Side-chain replacements in a minibinder against a bacterial response regulator

The target is a bacterial response regulator.

Target sequence: MNDTTEQETPRRKKVLLIDDEEDFCFFVKLNLEKTGKYEVITTTSGETGLIMASKEHPDLVLLDIIMPDMNGGQVAGLLLDDANTKDIPVLFITAIASRSETQSQDGIIGGRMFIAKPVTAEELEIKIDSVLHE

Starting binder sequence: GRSEQRALLDFAFELIPEALEKGRKDIAIGAINAIPTIYRSGDPATLRETREEVEALKRELRQ

Predicted complex (target, then binder):
């Protein structure tokens, strides 16, 4: 007879990554999921990413600014327009600016909401945790 | 509100490739840094201030 503890273990946070670089998608999924804290779903397609965001209801979207098929601005705008996805936090990814270039602008707000490539698994987890626990 | 937020978001995103094509990475970074503020805020005062900042970047790019 269980005395139940319906101790709800903390559910893994669901992270959707939309990024055209397959190797980066694999890196992110592998490293975040092995922490046991995240379920990571990935796509290399902006259109598929929008569908996944609406259907899977992720807790966070990681969004590459530059993608060949549908640029990050189009994806971000459509996420913002859709009632099903507009409240999902978005953390933007860029290879355009290094960490030092972002910091040197005193862009503290921008720096918190950006991931600069290349990124280590540890840096990635820290940024994601920061956004999810605001 | 939302239409202003979306229009400004589009404006900032469009500025990035234009700045990079003209060799102005500094302007591209400025636009990039505005994007999270635009995305997170529907507040009219914040959007107005951010619009002024992004418009100034565009003017500098076109001089």
């Amino acid at each position: 007879m269980n005395d139940t503890t319906e101790q709800e273990t903390p559910r893994r946070k669901k992270v959707l990554l939309i990024d055209d670089e397959e190797d980066f998608c694999f890196f992110v999924k592998l490293n975040l999921e092995k922490t046991g804290k995240y379920e990571v779903i990935t796509t290399t397609s902006g259109e598929t990413g929008l569908i996944m965001a609406s259907k899977e209801h992720p807790d966070l979207v990681l969004l590459d600014i530059i993608m060949p098929d549908m640029n990050g601005g189009q994806v971000a705008g459509l996420l913002l327009d859709d009632a099903n996805t507009k409240d999902i936090p978005v953390l933007f990814i860029t290879a355009i600016a290094s960490r030092s270039e972002t910091q040197s602008q005193d862009g503290i707000i921008g720096g918190r909401m950006f991931i600069a490539k290349p990124v280590t698994a540890e840096e990635l987890e820290i940024k994601i945790d920061s956004v999810l626990h605001e | 509100g939302r239409s202003e937020q979306r229009a400004l978001l589009d404006f900032a995103f469009e500025l990035i490739p234009e700045a990079l094509e003209k060799g102005r990475k500094d302007i591209a970074i400025g636009a990039i840094n505005a994007i999270p503020t635009i995305y997170r805020s529907g507040d009219p005062a914040t959007l107005r201030e951010t619009r002024e900042e992004v418009e100034a970047l565009k003017r500098e790019l076109r001089q």

All structures and binding outcomes described here are predicted by computation, and none is measured.

As a result of Pro17Tyr, in the binder's first helix, predicted affinity toward the target rises. The proline has no stable contact with the target, whereas the tyrosine hydrogen-bonds to the backbone of target Ile65, Gly72 and Gly73 and rests against Ile66 and Asn71. A long aromatic side chain with a polar tip seems to suit this patch, where glycines leave the backbone accessible. This variant becomes the incumbent, the design on which further replacements are made.

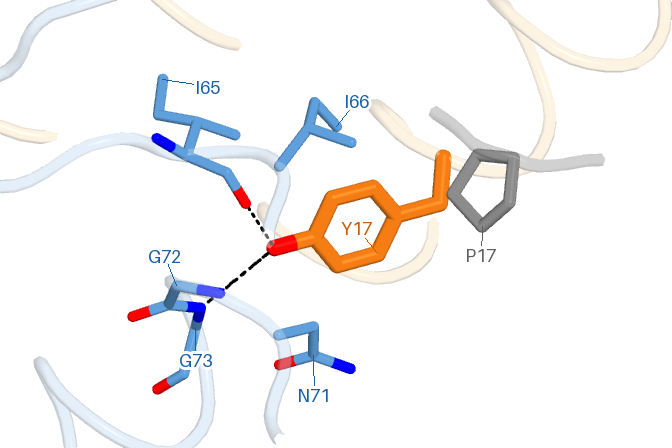
Pro17Tyr, with the old side chain in gray, the new one in orange, and target Ile65, Ile66, Asn71, Gly72 and Gly73 in blue. The close-ups each come from a single predicted structure, whose polar contacts are dashed; a bond that most other predictions lack is treated as absent in the text.

Against the target, the Tyr17Glu variant is predicted to perform far worse than the incumbent. The complex cannot be modelled reliably, so there are no new contacts to inspect. Glutamate lacks both the ring and the hydrogen-bond donor of tyrosine, and its charge is probably costly to bury here. Tyr17 stays.

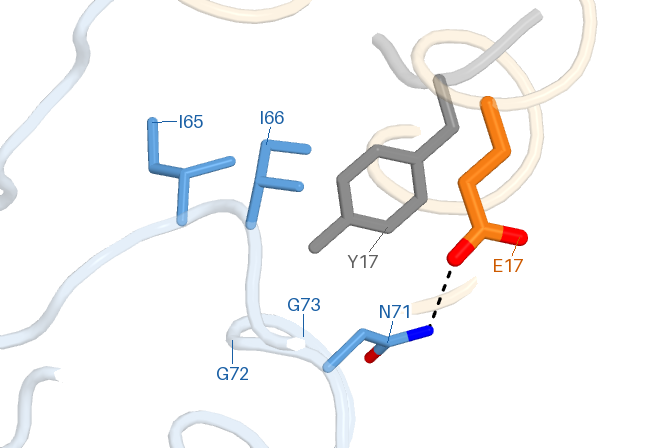
Tyr17Glu beside target Ile65, Ile66, Asn71, Gly72 and Gly73.

Computed affinity after Ile35Lys, in the binder's second helix, stands far below that of the incumbent. The isoleucine lies against target Phe92, and with lysine no dependable binding arrangement emerges. The likely cause is a charged group placed on a hydrophobic part of the target. Ile35 is retained.

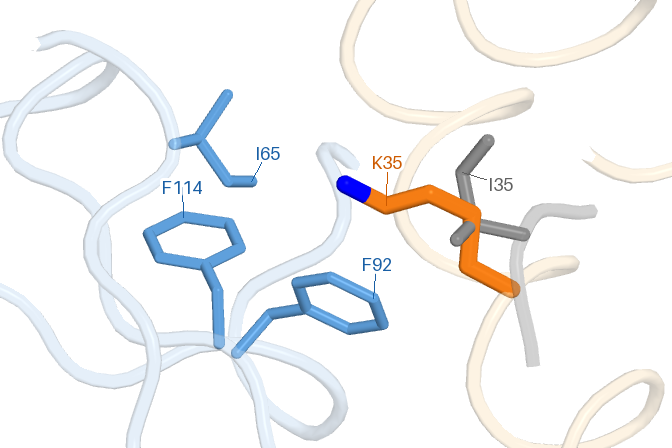
Ile35Lys with target Ile65, Phe92 and Phe114.

Gln5Glu, early in the first helix, is expected to weaken the complex. The glutamine packs against target Leu80, which the glutamate only grazes, and a new contact between binder Phe13 and target Phe92 does not compensate. The two side chains are nearly the same size, so the added negative charge, perhaps repelled by target Asp81, is the more plausible cause. The replacement is dropped.

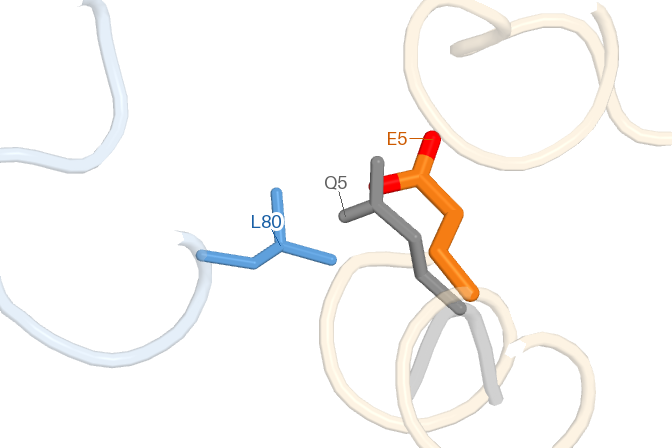
Gln5Glu next to target Leu80.

Phe13Tyr with Tyr39Phe, one in each helix, probably makes a worse binder. Tyr13 keeps the phenylalanine's contacts with target Ile65, Gly72 and Gly73 but loses Ala76, while Phe39 covers target Ala76, Leu80, Val90 and Phe92 as the tyrosine does. Binder Pro36 gains target Phe92 and Gly110, but binder Gln5 leaves target Leu80 and binder Tyr17 loses its hydrogen bonds to target Ile65 and Gly72. The extra hydroxyl at position 13 may disturb Tyr17 a turn away, although the effects of the two replacements cannot be separated. Neither is kept.

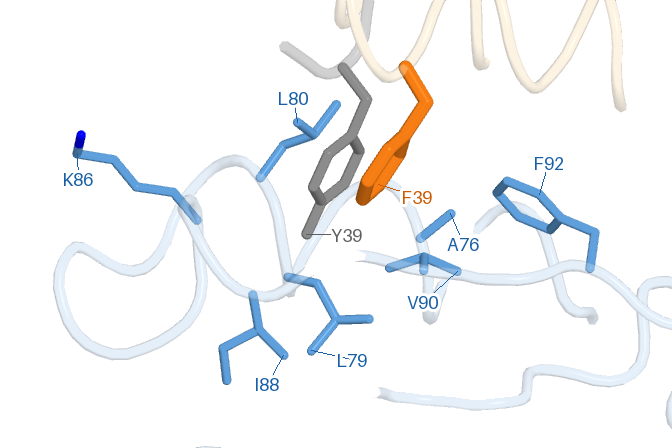
Tyr39Phe among target residues including Ala76, Leu80, Val90 and Phe92.

As a result of Leu9Arg, in the first helix, much of the predicted affinity is lost. The leucine sits against target Ala76, and the arginine variant has no trustworthy placement on the target. A small nonpolar surface presumably offers a long, charged side chain little to interact with. Leu9 stays.

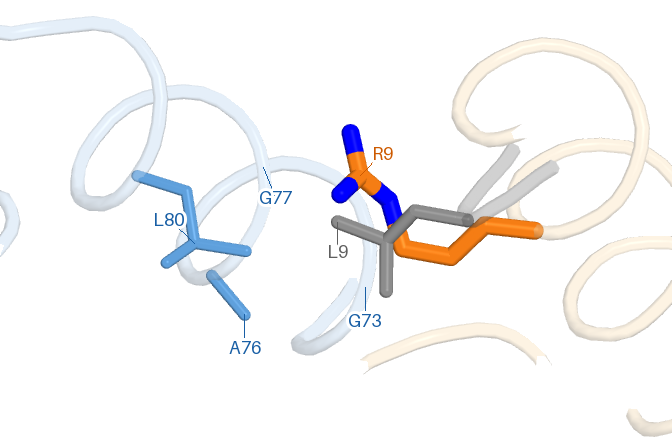
Leu9Arg with target Gly73, Ala76, Gly77 and Leu80.

The variant combining Tyr17His and Pro36Val performs far worse than the incumbent in the prediction. In the incumbent, Tyr17 bonds to the target backbone and Pro36, in the second helix, meets target Met113 and Phe114; the variant gives no reliable complex to compare. Histidine may be too short to reach the same backbone groups, or valine may alter the local shape of the helix, and either could be responsible. Both are discarded.

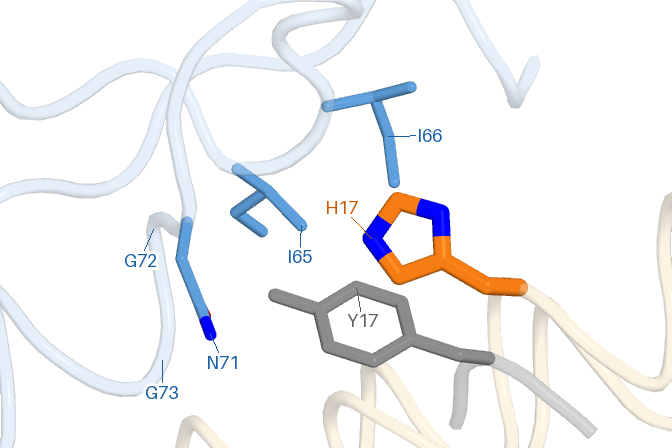
Tyr17His near target Ile65, Ile66, Asn71, Gly72 and Gly73.

Modelled affinity after Ile32Tyr, in the second helix, stands below that of the incumbent. The tyrosine keeps the isoleucine's contacts with target Ile65, Ile96 and Phe114 and adds packing and a hydrogen bond to Thr94. On the other helix, however, binder Phe13 and Tyr17 both lose their hold on target Gly72. The larger ring may shift how the binder sits, so that a local gain costs more elsewhere. Ile32 is retained.

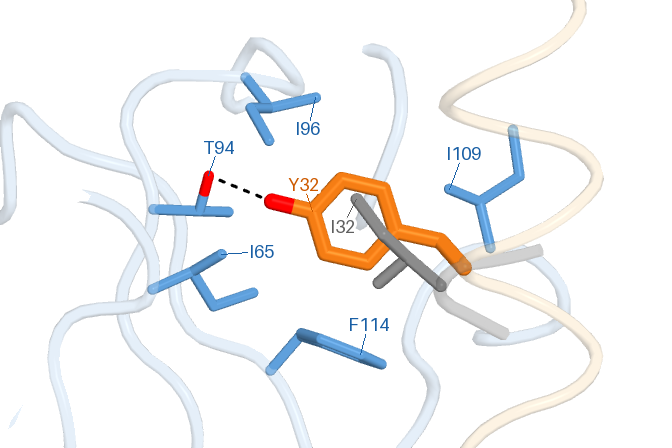
Ile32Tyr among target Ile65, Thr94, Ile96, Ile109 and Phe114.

Gln5Asp is expected to loosen the complex with the target. The glutamine's contact with target Leu80 disappears, and the shorter aspartate finds no lasting partner. Both acidic replacements at this position thus do poorly, which suggests that negative charge is unwelcome beside target Leu80 and Asp81. Gln5 stays.

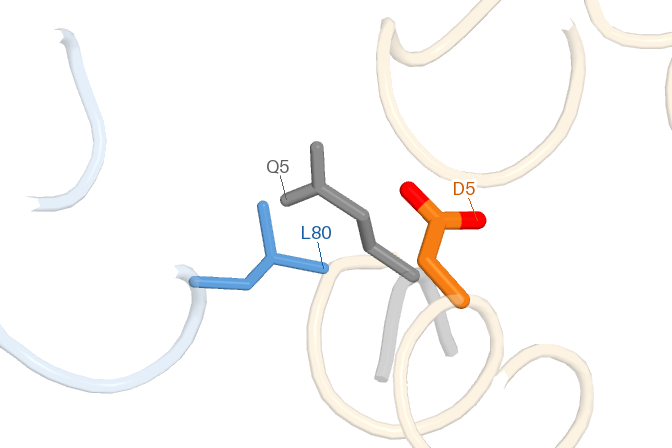
Gln5Asp next to target Leu80.

Ile16Leu, in the first helix, is predicted to make a better binder. The isoleucine has no consistent contact with the target, while the leucine lightly brushes target Ile65 and Ile96. Elsewhere, binder Pro36 gains packing against target Phe92 and binder Lys25 loses its packing against target Ile96. Leucine is generally more at home in a helix and may fit the hydrophobic surface better, but these small contact changes do not clearly explain the gain. This variant becomes the incumbent.

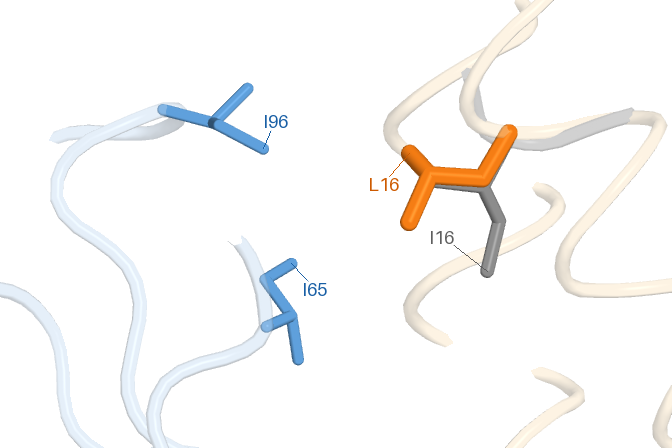
Ile16Leu with target Ile65 and Ile96.

As a result of Tyr17Arg and Ile35Leu together, predicted affinity falls sharply. Arg17 makes no stable contact, giving up the tyrosine's backbone hydrogen bonds and its packing against target Ile66 and Asn71. Leu35 meets target Phe92, as the isoleucine does. The contacts point to position 17 as the main cause, though Ile35Leu is not tested alone. The incumbent is unchanged.

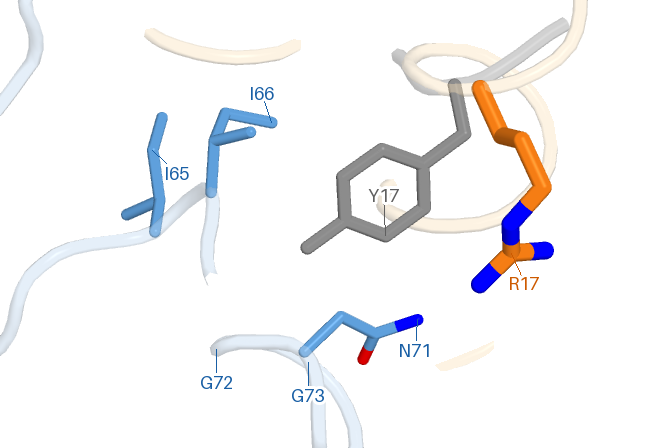
Tyr17Arg beside target Ile65, Ile66, Asn71, Gly72 and Gly73.

Against the target, the Arg6Asn variant is computed to perform far worse than the incumbent. From the first helix, the arginine forms a salt bridge with target Asp81, hydrogen-bonds to the backbone of target Gly77 and packs against both. Asparagine offers only a hydrogen bond to Asp81, and new contacts from binder Leu16 and Leu20 to target Ile66 do not make up the difference. The position appears to need arginine's reach and positive charge, and Arg6 stays.

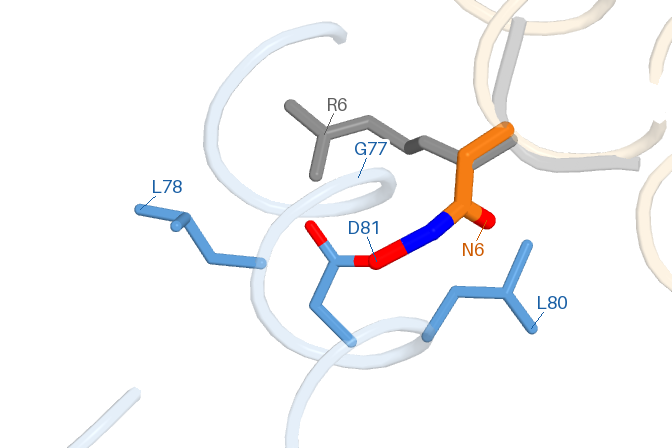
Arg6Asn with target Gly77, Leu78, Leu80 and Asp81.

Predicted affinity after Tyr39Arg lies below that of the incumbent. The arginine still reaches target Val90 and Phe92 and adds a hydrogen bond to the backbone of Ile88, but it gives up the tyrosine's contacts with Ala76 and Leu80. A broad ring probably fills this nonpolar site better than a flexible, charged chain. Tyr39 is retained.

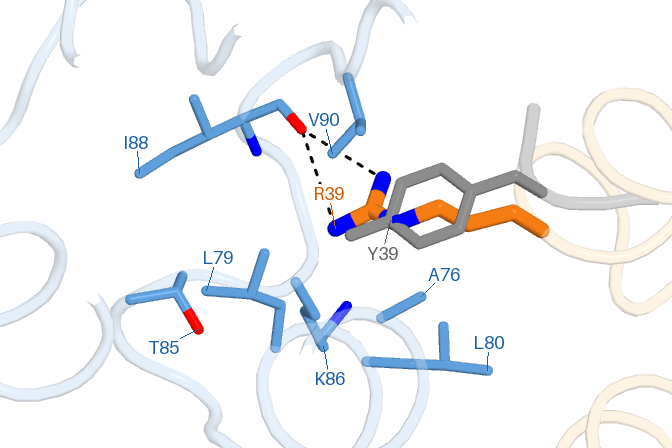
Tyr39Arg among target residues including Ala76, Leu80, Ile88 and Val90.

Ile32Val is expected to leave the strength of the complex about the same. Valine contacts target Ile96 and Phe114, as the isoleucine does in the incumbent, and binder Pro36 picks up target Gly110. Taken with Ile32Tyr, this suggests that the site tolerates a slightly smaller aliphatic residue more readily than a bulky ring. With nothing gained, the incumbent keeps Ile32.

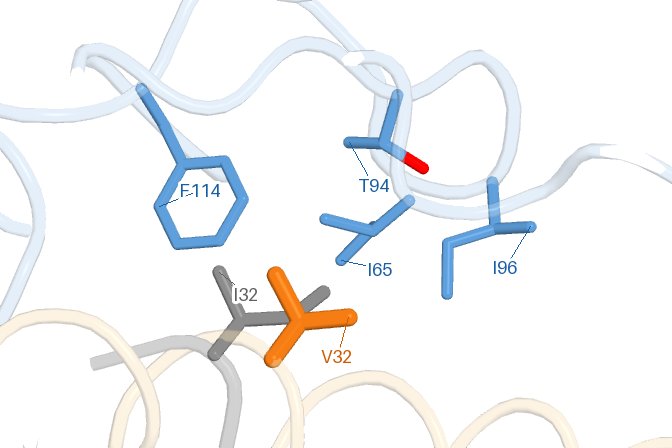
Ile32Val with target Ile65, Thr94, Ile96 and Phe114.

Asn33Ser, in the second helix, is probably a neutral change for predicted binding. The asparagine rests against target Gly110 and the serine against neighboring Ile109, so one small polar residue's contact is exchanged for another of apparently similar value. The replacement is not carried forward.

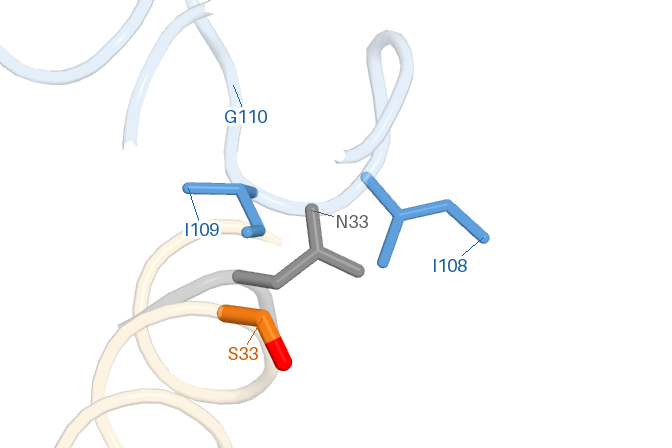
Asn33Ser near target Ile108, Ile109 and Gly110.

As a result of Arg6Tyr, computed affinity toward the target drops steeply. No convincing bound structure is obtained. Tyrosine is large and can hydrogen-bond, but like asparagine it cannot reproduce the salt bridge to target Asp81, which supports the inference that charge matters here. Arg6 stays.

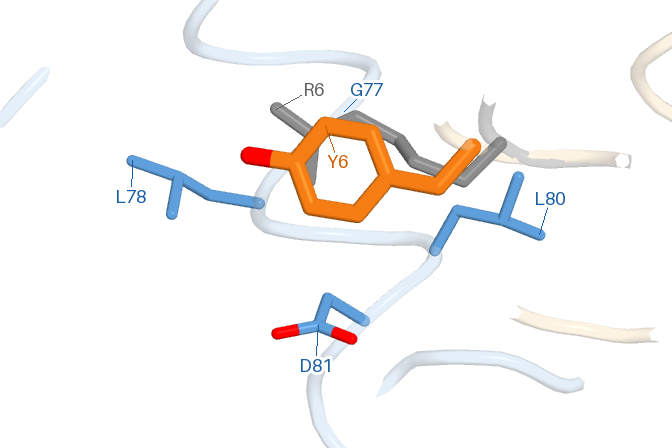
Arg6Tyr with target Gly77, Leu78, Leu80 and Asp81.

Against the target, the variant with Arg2Asn and Asn33Glu is predicted to perform better than the incumbent. Arg2, in the binder's N-terminal loop, only skims target Leu80 and Asp81, and Asn33 touches target Gly110. Neither new residue has a stable contact, so direct contacts do not explain the result. Longer-range electrostatics may contribute, since Arg2 lies near the like-charged target Lys86 in the starting design and Glu33 brings a negative charge to the neighborhood of target Arg112. Neither replacement can be credited alone, and both pass into the new incumbent.

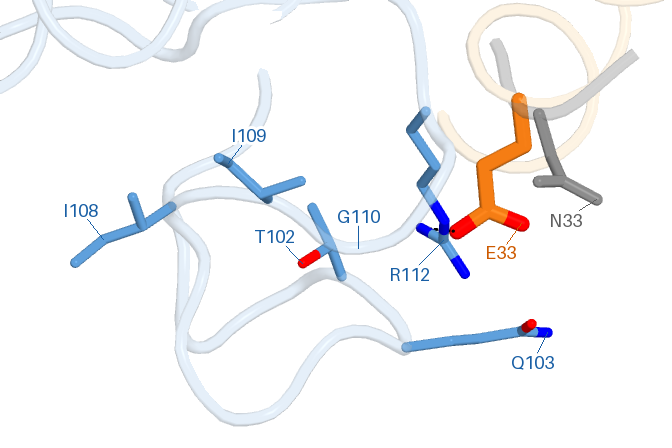
Asn33Glu among target residues including Ile108, Ile109, Gly110 and Arg112.

Modelled affinity after Tyr17Met and Leu20Lys, both in the first helix, stands below that of the incumbent. Methionine preserves the packing against target Ile66 but loses the hydrogen bonds to the backbone of Ile65 and Gly73. Lysine contacts target Ile96 as the leucine does, while bringing a charge to a nonpolar surface. Either change could account for the loss, and neither is kept.

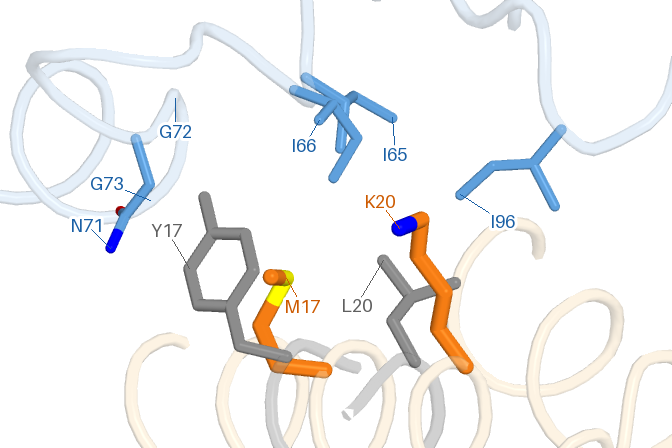
Tyr17Met and Leu20Lys with target Ile65, Ile66, Asn71, Gly72, Gly73 and Ile96.

The best design overall carries Arg2Asn, Ile16Leu, Pro17Tyr and Asn33Glu. It is predicted to bind far better than the starting design, and its interface is modelled with confidence.

Final binder sequence: GNSEQRALLDFAFELLYEALEKGRKDIAIGAIEAIPTIYRSGDPATLRETREEVEALKRELRQ

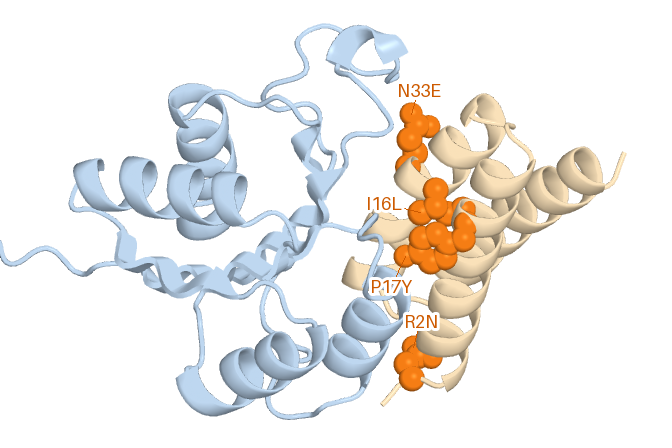
The whole final complex, with the target in pale blue, the binder in pale orange, and the side chains that differ from the start as orange spheres.

For this target, the predictions favor a largely hydrophobic face across both binder helices, supported by a few well-placed polar groups. On the first helix they favor tyrosine at position 17, bonding to the backbone of target Ile65 and Gly73, and arginine at position 6, pairing with target Asp81. Around these, binder Leu9 and Phe13 cover the target helix near Ala76, binder Leu16 and Leu20 meet target Ile66 and Ile96 respectively, and a neutral Gln5 lies against target Leu80.

On the second helix they favor a compact aliphatic residue, isoleucine or valine, at position 32 against target Ile96 and Phe114, a nonpolar one at position 35 against target Phe92, and an aromatic ring at position 39 spanning target Ala76, Leu80, Val90 and Phe92. Binder Lys25 forms a salt bridge with target Glu101, and binder Ile29, Pro36 and Arg40 add packing, but no variant isolates their contributions. At the rim, binder Asn2 and Glu33 are favored as a pair.

The predictions disfavor the charged replacements tried at binder positions 9, 17, 35 and 39, acidic residues at position 5, a bulky ring at position 32, and giving up either Arg6 or Tyr17. As Ile32Tyr and Tyr39Arg suggest, a new hydrogen bond need not pay for the contacts lost alongside it.